# Mutational analysis of a minibinder against a TipAS antibiotic-recognition domain protein

The target was a TipAS antibiotic-recognition domain-containing protein from an Actinomycetota bacterium.

Target sequence: MIENPYAKEAEALWANEYRASVKRFGLLTDSQQSEAANQGEIIRDELAPLFLSGLPVDADRVQALVKAHHDWVCLFWSPTREQYIALGEMYSADPRFTEFYEVKAKGLTEFIGEAIRVWSEANL

Starting binder sequence: MSILEAIKEILSEFMDEIIEDLRELKDKFGLTESQLKTIFFAYFGMLLSFADPLLRKMIKEYGPVEDPEEVGKELRKFISEEFPERFDKLFEN

All structures and binding outcomes described here were predicted computationally, and none was measured experimentally.

1. The first candidate introduced Lys28Asn and Ala42Phe into the starting design, the initial baseline. Lys28, in helix 1, had formed a salt bridge with target Asp30, while Ala42, in helix 2, lay against target Trp72 and Phe76. The mutations greatly weakened predicted binding and were discarded. No reliable complex emerged, so crowding by the phenyl ring and loss of the charge pair remained only possible causes.

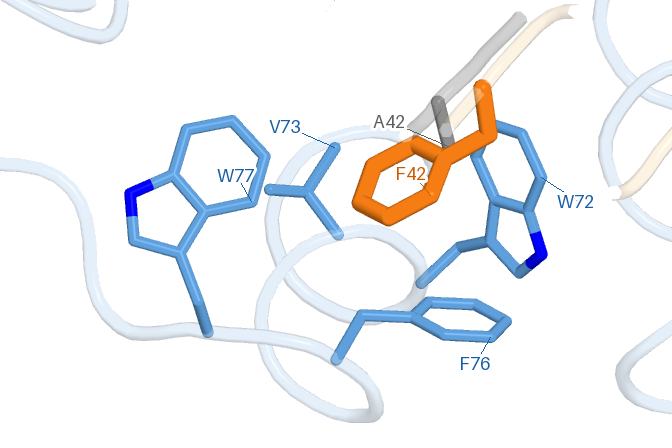
Ala42Phe beside target Trp72, Phe76 and Trp77, with the old side chain gray, the new one orange and target residues blue. In every panel, a dashed line is a polar contact in that particular model; only those that persist from model to model count as bonds in the text.

2. Glu17Asp and Phe29His altered helix 1, where Glu17 paired with target Arg19 and Arg24, and Phe29 touched target Asp30 and Gln33. Swapping them in left a binder predicted to be about equally good, and the baseline stood. Asp17 kept the Arg24 salt bridge and His29 hydrogen-bonded to Gln33, perhaps offsetting the lost contacts.

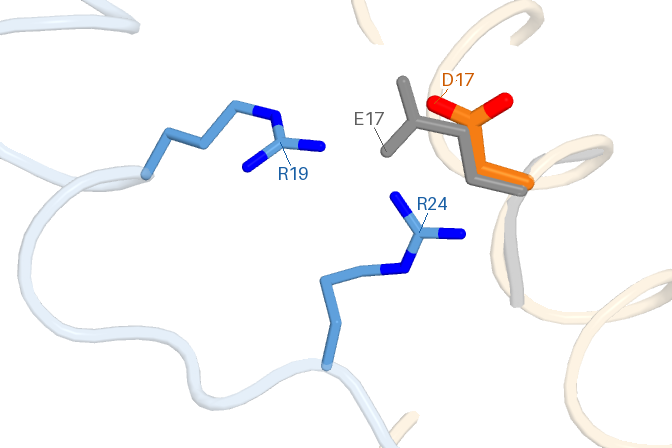
Glu17Asp with target Arg19 and Arg24.

3. Ile18Leu changed a helix 1 residue that grazed target Arg24, and Ser34Phe replaced a helix 2 serine hydrogen-bonded to target Glu41. With both in place, predicted affinity fell sharply. The binder shifted, with Leu18 meeting target Trp14 and Tyr18, and Phe34 meeting target Glu41, Arg44 and Phe100. A nonpolar ring may have suited this charged site poorly.

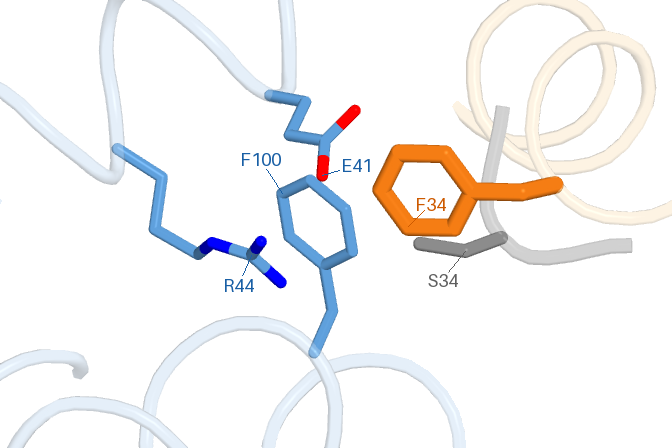
Ser34Phe with target Glu41, Arg44 and Phe100.

4. Ser34Tyr replaced the same serine, while Tyr43Val removed a helix 2 ring that touched target Phe25 and Phe76 and hydrogen-bonded to the target backbone at Lys23 and Phe25. Adding them made modelled binding weaker. Tyr34 hydrogen-bonded to target Arg44, but Val43 scarcely reached Phe76, suggesting that the new bond could not repay the losses.

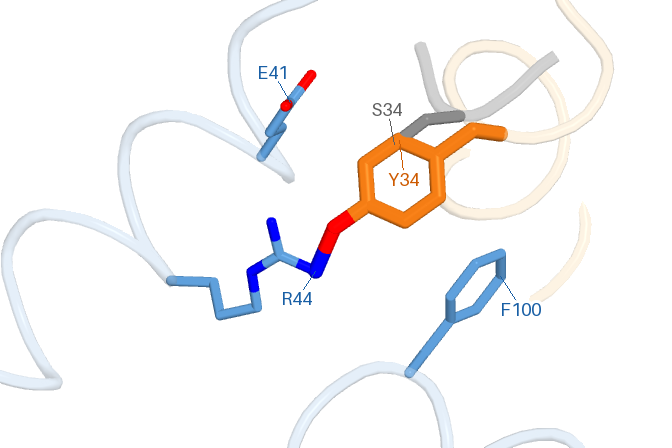
Ser34Tyr with target Glu41, Arg44 and Phe100.

5. Leu48Tyr replaced a helix 2 contact with target Met90, and Ser80Tyr altered a helix 3 residue whose backbone hydrogen-bonded to target Arg96. Under these mutations computed affinity hardly moved, and neither was kept. Both interactions survived, and Tyr80 also leaned on Arg96, apparently to little effect.

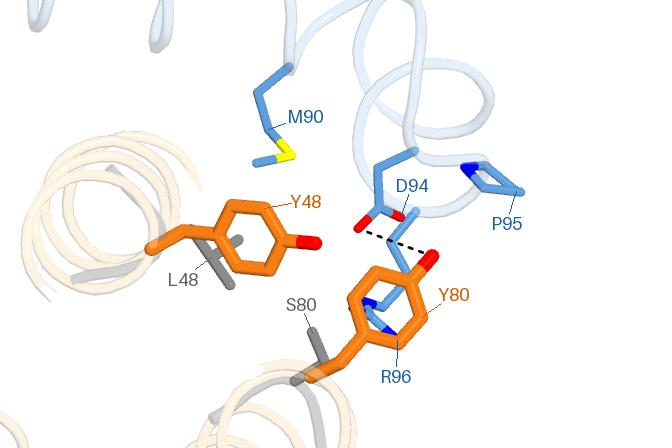
Ser80Tyr and Leu48Tyr with target Met90, Asp94, Pro95 and Arg96.

6. Phe14Leu and Phe41Leu removed two rings, the first lying against target Trp14, Arg19 and Val22, the second against target Arg96, Phe97, Phe100 and Tyr101. The pair left predicted binding essentially unchanged and was not adopted. Leu14 retained Trp14, and Leu41 all its partners except Tyr101, so smaller hydrophobic side chains seemed sufficient.

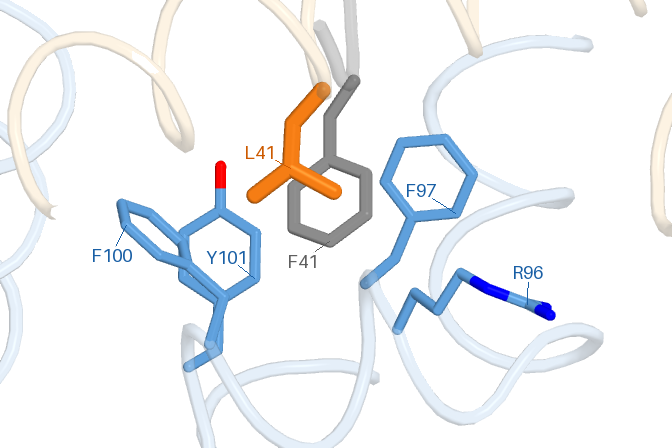
Phe41Leu with target Arg96, Phe97, Phe100 and Tyr101.

7. Leu25Ile changed a helix 1 contact with target Phe25 and Gln33, and Thr38Ile a helix 2 contact with target Gly40, Glu41, Trp72 and Phe100. The result was predicted to be a much weaker binder. It moved on the target, with Ile25 losing Gln33 and Ile38 losing Gly40. Altered branching or extra bulk may have spoiled a close fit.

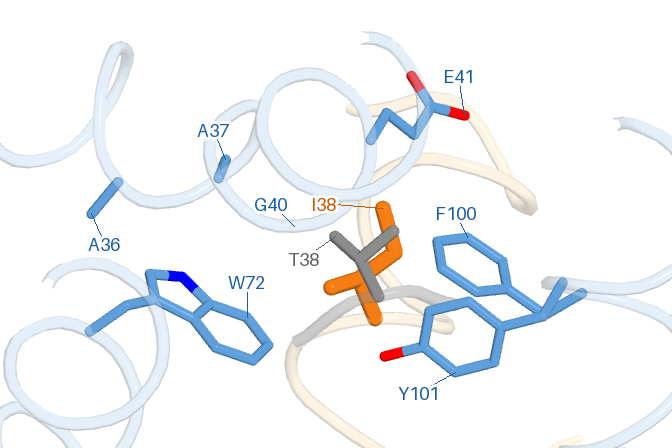
Thr38Ile with target Gly40, Glu41, Trp72 and Phe100.

8. Ile7Tyr and Leu11Arg both lay in helix 1, where Ile7 had no consistent target partner and Leu11 touched target Trp14. When they were introduced, computed affinity dropped steeply. The binder repositioned, and neither new residue engaged the target steadily. Placing a charge at a hydrophobic contact, or disturbing the binder's own packing, could have been responsible.

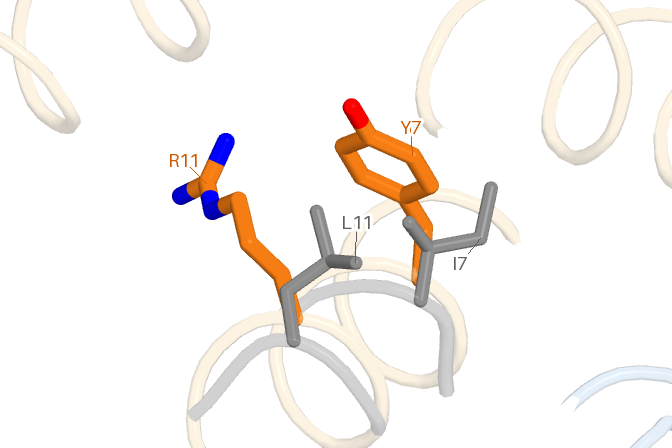
Leu11Arg and Ile7Tyr, with the old binder superimposed on the new pose.

9. Ala42Gly removed the methyl group facing target Trp72 and Phe76, and Lys57Ile replaced a helix 2 lysine that touched target Leu13 and paired with target Glu17. Together they made predicted binding far weaker. In a displaced complex, Gly42 only brushed Phe76 and Ile57 met target Glu9. Lost packing, a more flexible helix and the missing salt bridge were all plausible contributors.

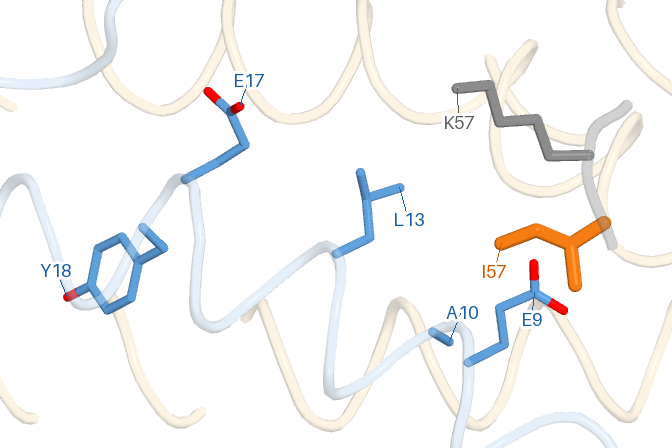
Lys57Ile with target Glu9, Leu13 and Glu17.

10. Ile18Leu returned alongside Ser49Gly in helix 2. Both original residues made only marginal contacts, Ile18 with target Arg24 and Ser49 with target Trp77, Gln83 and Ala86. Modelled affinity moved downward. The binder shifted, Leu18 again reached target Trp14 and Tyr18, and the Gly49 backbone hydrogen-bonded to Gln83. These gains did not explain the decline.

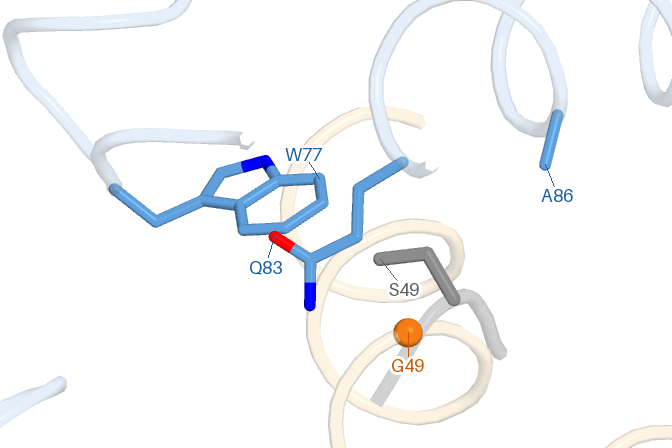
Ser49Gly with target Trp77, Gln83 and Ala86.

11. Ile39Thr and Leu47Phe altered helix 2, where Ile39 rested on target Phe25, Ala36 and Phe76, and Leu47 on target Trp14. The mutations weakened predicted binding. Phe47 kept Trp14, while Thr39 hydrogen-bonded to the backbone of target Ala37 but packed only against Phe76. A smaller, polar residue probably served this hydrophobic patch less well.

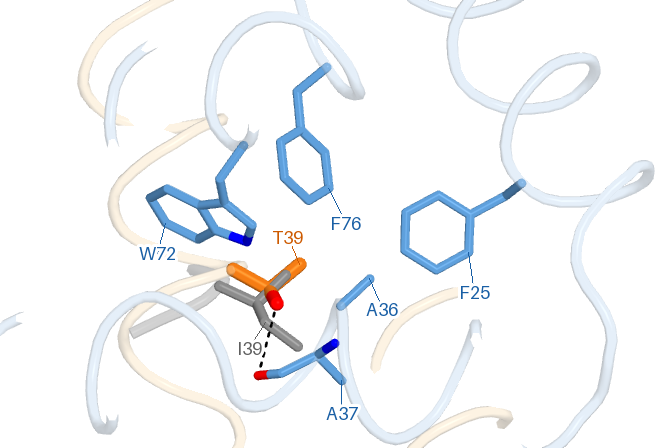
Ile39Thr with target Phe25, Ala36, Ala37 and Phe76.

12. Ile39Thr was next combined with Phe50Leu, replacing a helix 2 ring that touched target Trp14, Tyr18, Val22, Trp77 and Gln83. Swapping them in gave a binder expected to be weaker. Thr39 held only target Phe76 and Leu50 only Trp14, consistent with a cost from thinner packing at either site.

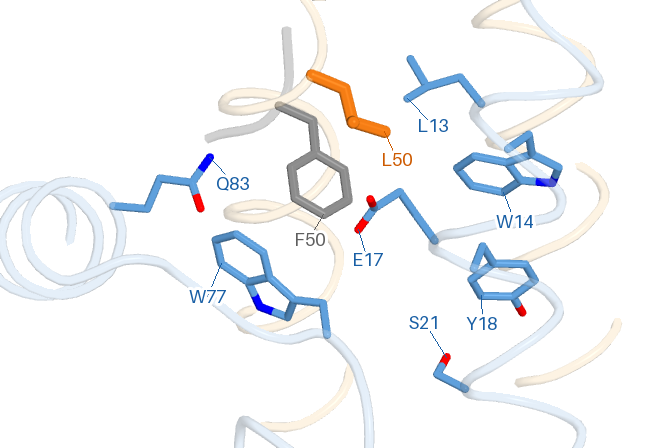
Phe50Leu with target Trp14, Tyr18, Trp77 and Gln83.

13. Met1Leu changed the binder's N-terminus, which lay on target Glu3, Asn4 and Pro5, and Glu17Met removed the charge paired with target Arg19 and Arg24. With both present, predicted affinity fell. Leu1 only grazed Asn4, and Met17 settled against target Tyr18. The lost salt bridges were a likely cause, although their effect was not isolated.

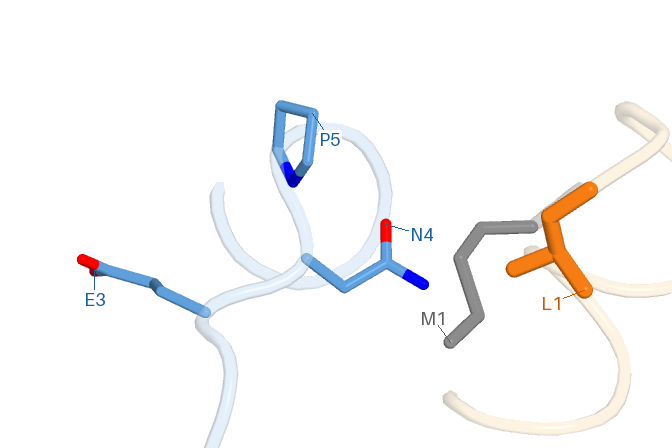
Met1Leu with target Glu3, Asn4 and Pro5.

14. Gln35Ile and Ala42Ser altered helix 2, where Gln35 hydrogen-bonded to target Asn38 and Ala42 faced target Trp72 and Phe76. Adding them made little difference to computed binding, and the baseline was retained. In a shifted complex, Ile35 touched target Ala37 and Glu41, and the Ser42 backbone hydrogen-bonded to target Trp77. Serine was perhaps tolerated because it is close to alanine in size.

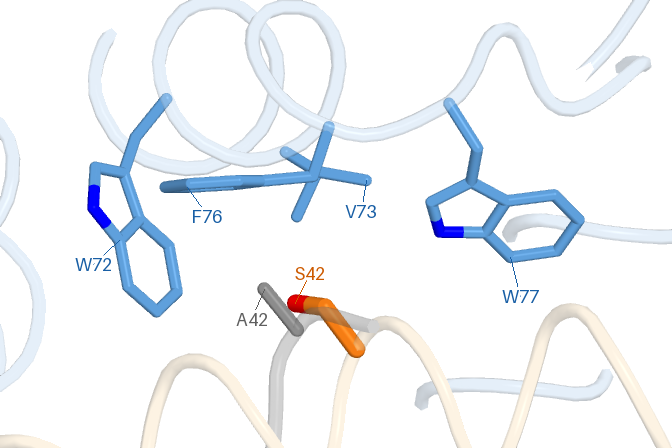
Ala42Ser with target Trp72, Phe76 and Trp77.

15. Met46Phe and Arg56Lys also lay in helix 2, where Met46 touched target Val22 and Trp77 and Arg56 had no lasting target contact. Under these mutations predicted affinity moved upward, and the candidate became the baseline. The binder resettled with Phe46 against target Trp14, Glu17, Tyr18 and Trp77, while Lys56 remained unengaged. The new ring's fit among three aromatic residues was the likelier explanation, though neither mutation was tested alone.

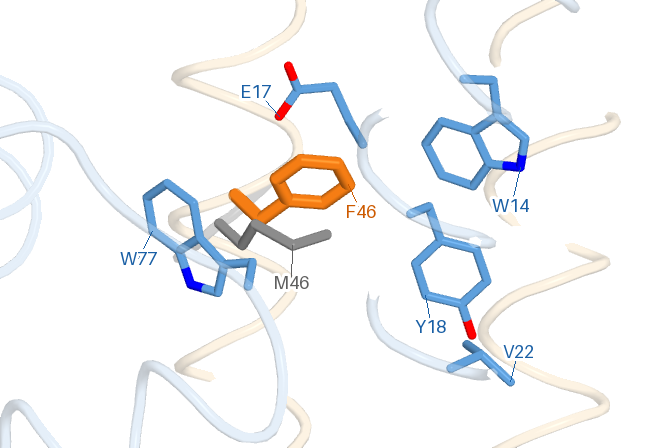
Met46Phe with target Trp14, Glu17, Tyr18, Val22 and Trp77.

16. Asp21Leu and Phe50Ala were made in this new baseline, where Asp21 in helix 1 hydrogen-bonded to target Tyr18 and Phe50 touched target Leu13, Trp14 and Glu17. They weakened modelled binding. Leu21 found no stable partner and Ala50 kept only Trp14, suggesting that the hydrogen bond, the ring or both had been useful.

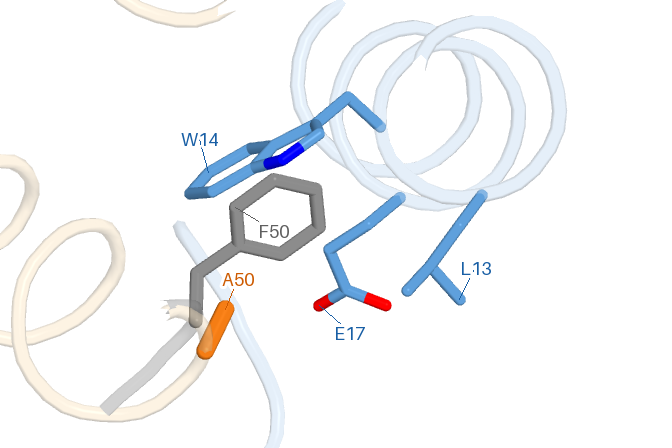
Phe50Ala with target Leu13, Trp14 and Glu17.

17. Gly45Ala and Pro53Glu replaced helix 2 residues with only glancing contacts, Gly45 with target Trp77, Leu87 and Met90, and Pro53 with target Leu13. The resulting binder was predicted to be stronger and became the baseline. Ala45 packed against Leu87 and Met90, and Glu53 against Leu13, despite the like charge of target Glu17 nearby. Better packing may have combined with a steadier helix, since glycine and proline both tend to destabilize helices.

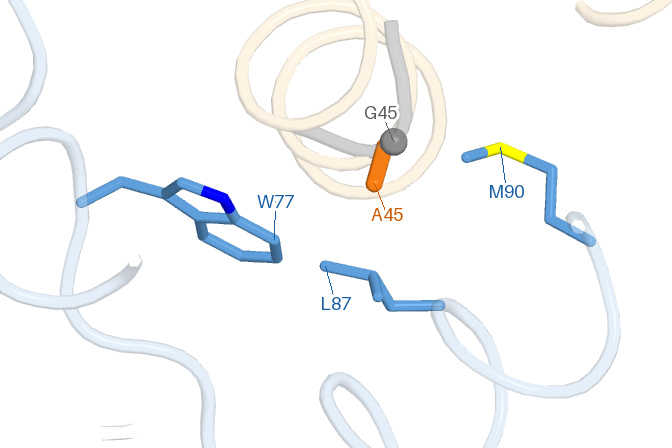
Gly45Ala with target Trp77, Leu87 and Met90.

18. Glu17Gln and Ile39Leu followed. Binder Glu17 now engaged target Trp14 and Tyr18 and formed a salt bridge with target Arg19, while Ile39 touched target Ala37 and Phe76. When both were introduced, predicted affinity fell. Gln17 hydrogen-bonded to Trp14 and Arg19, and Leu39 retained only Phe76. Losing the charge pair or isoleucine's shape could have accounted for the decline.

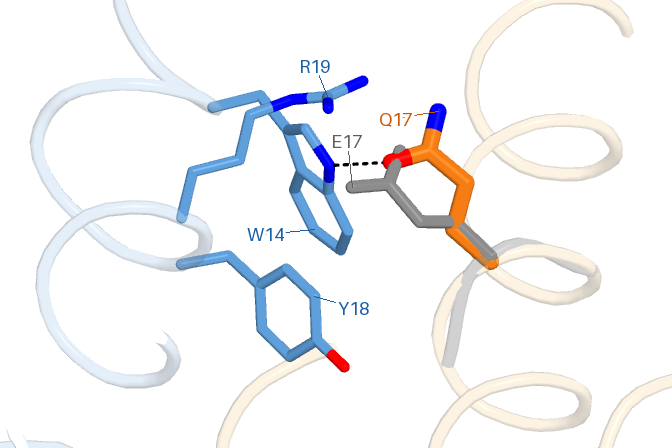
Glu17Gln with target Trp14, Tyr18 and Arg19.

The best design was candidate 17, which carried Gly45Ala, Met46Phe, Pro53Glu and Arg56Lys. It was predicted to bind far better than the starting design, through a confidently modelled interface.

Final binder sequence: MSILEAIKEILSEFMDEIIEDLRELKDKFGLTESQLKTIFFAYFAFLLSFADELLKKMIKEYGPVEDPEEVGKELRKFISEEFPERFDKLFEN

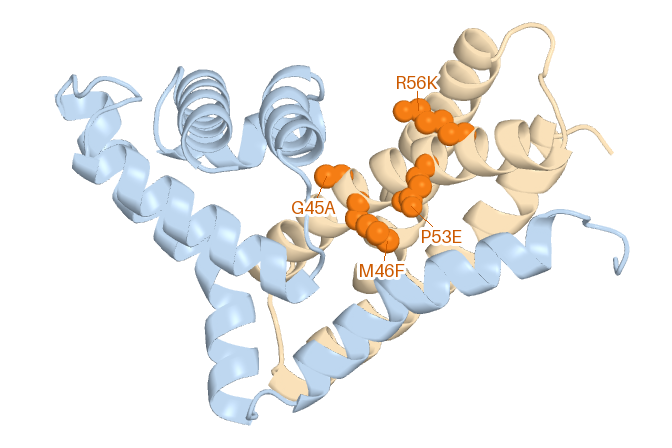
The final complex, with the target pale blue, the binder pale orange and the mutated side chains as orange spheres.

Overall, the predictions favored a largely hydrophobic face on helix 2. They pointed to an aromatic ring at binder position 46 among target Trp14, Tyr18 and Trp77, alanine at 45 against target Leu87 and Met90, and a helix-compatible residue at 53. They also supported keeping binder Thr38, Ile39, Tyr43 and Phe50, with a small polar residue at 34 and alanine or serine at 42. Leucine sufficed at 14 and 41. Along helix 1, they favored an acidic residue at 17 near the target's arginines and a hydrogen-bonding one at 21.

The predictions disfavored candidates with aromatic bulk at binder positions 34 or 42, new glycines in helix 2, arginine at 11, leucine at 18, or smaller side chains at 39, 43 and 50. Because every candidate carried two mutations, each of these single-position preferences remained an inference.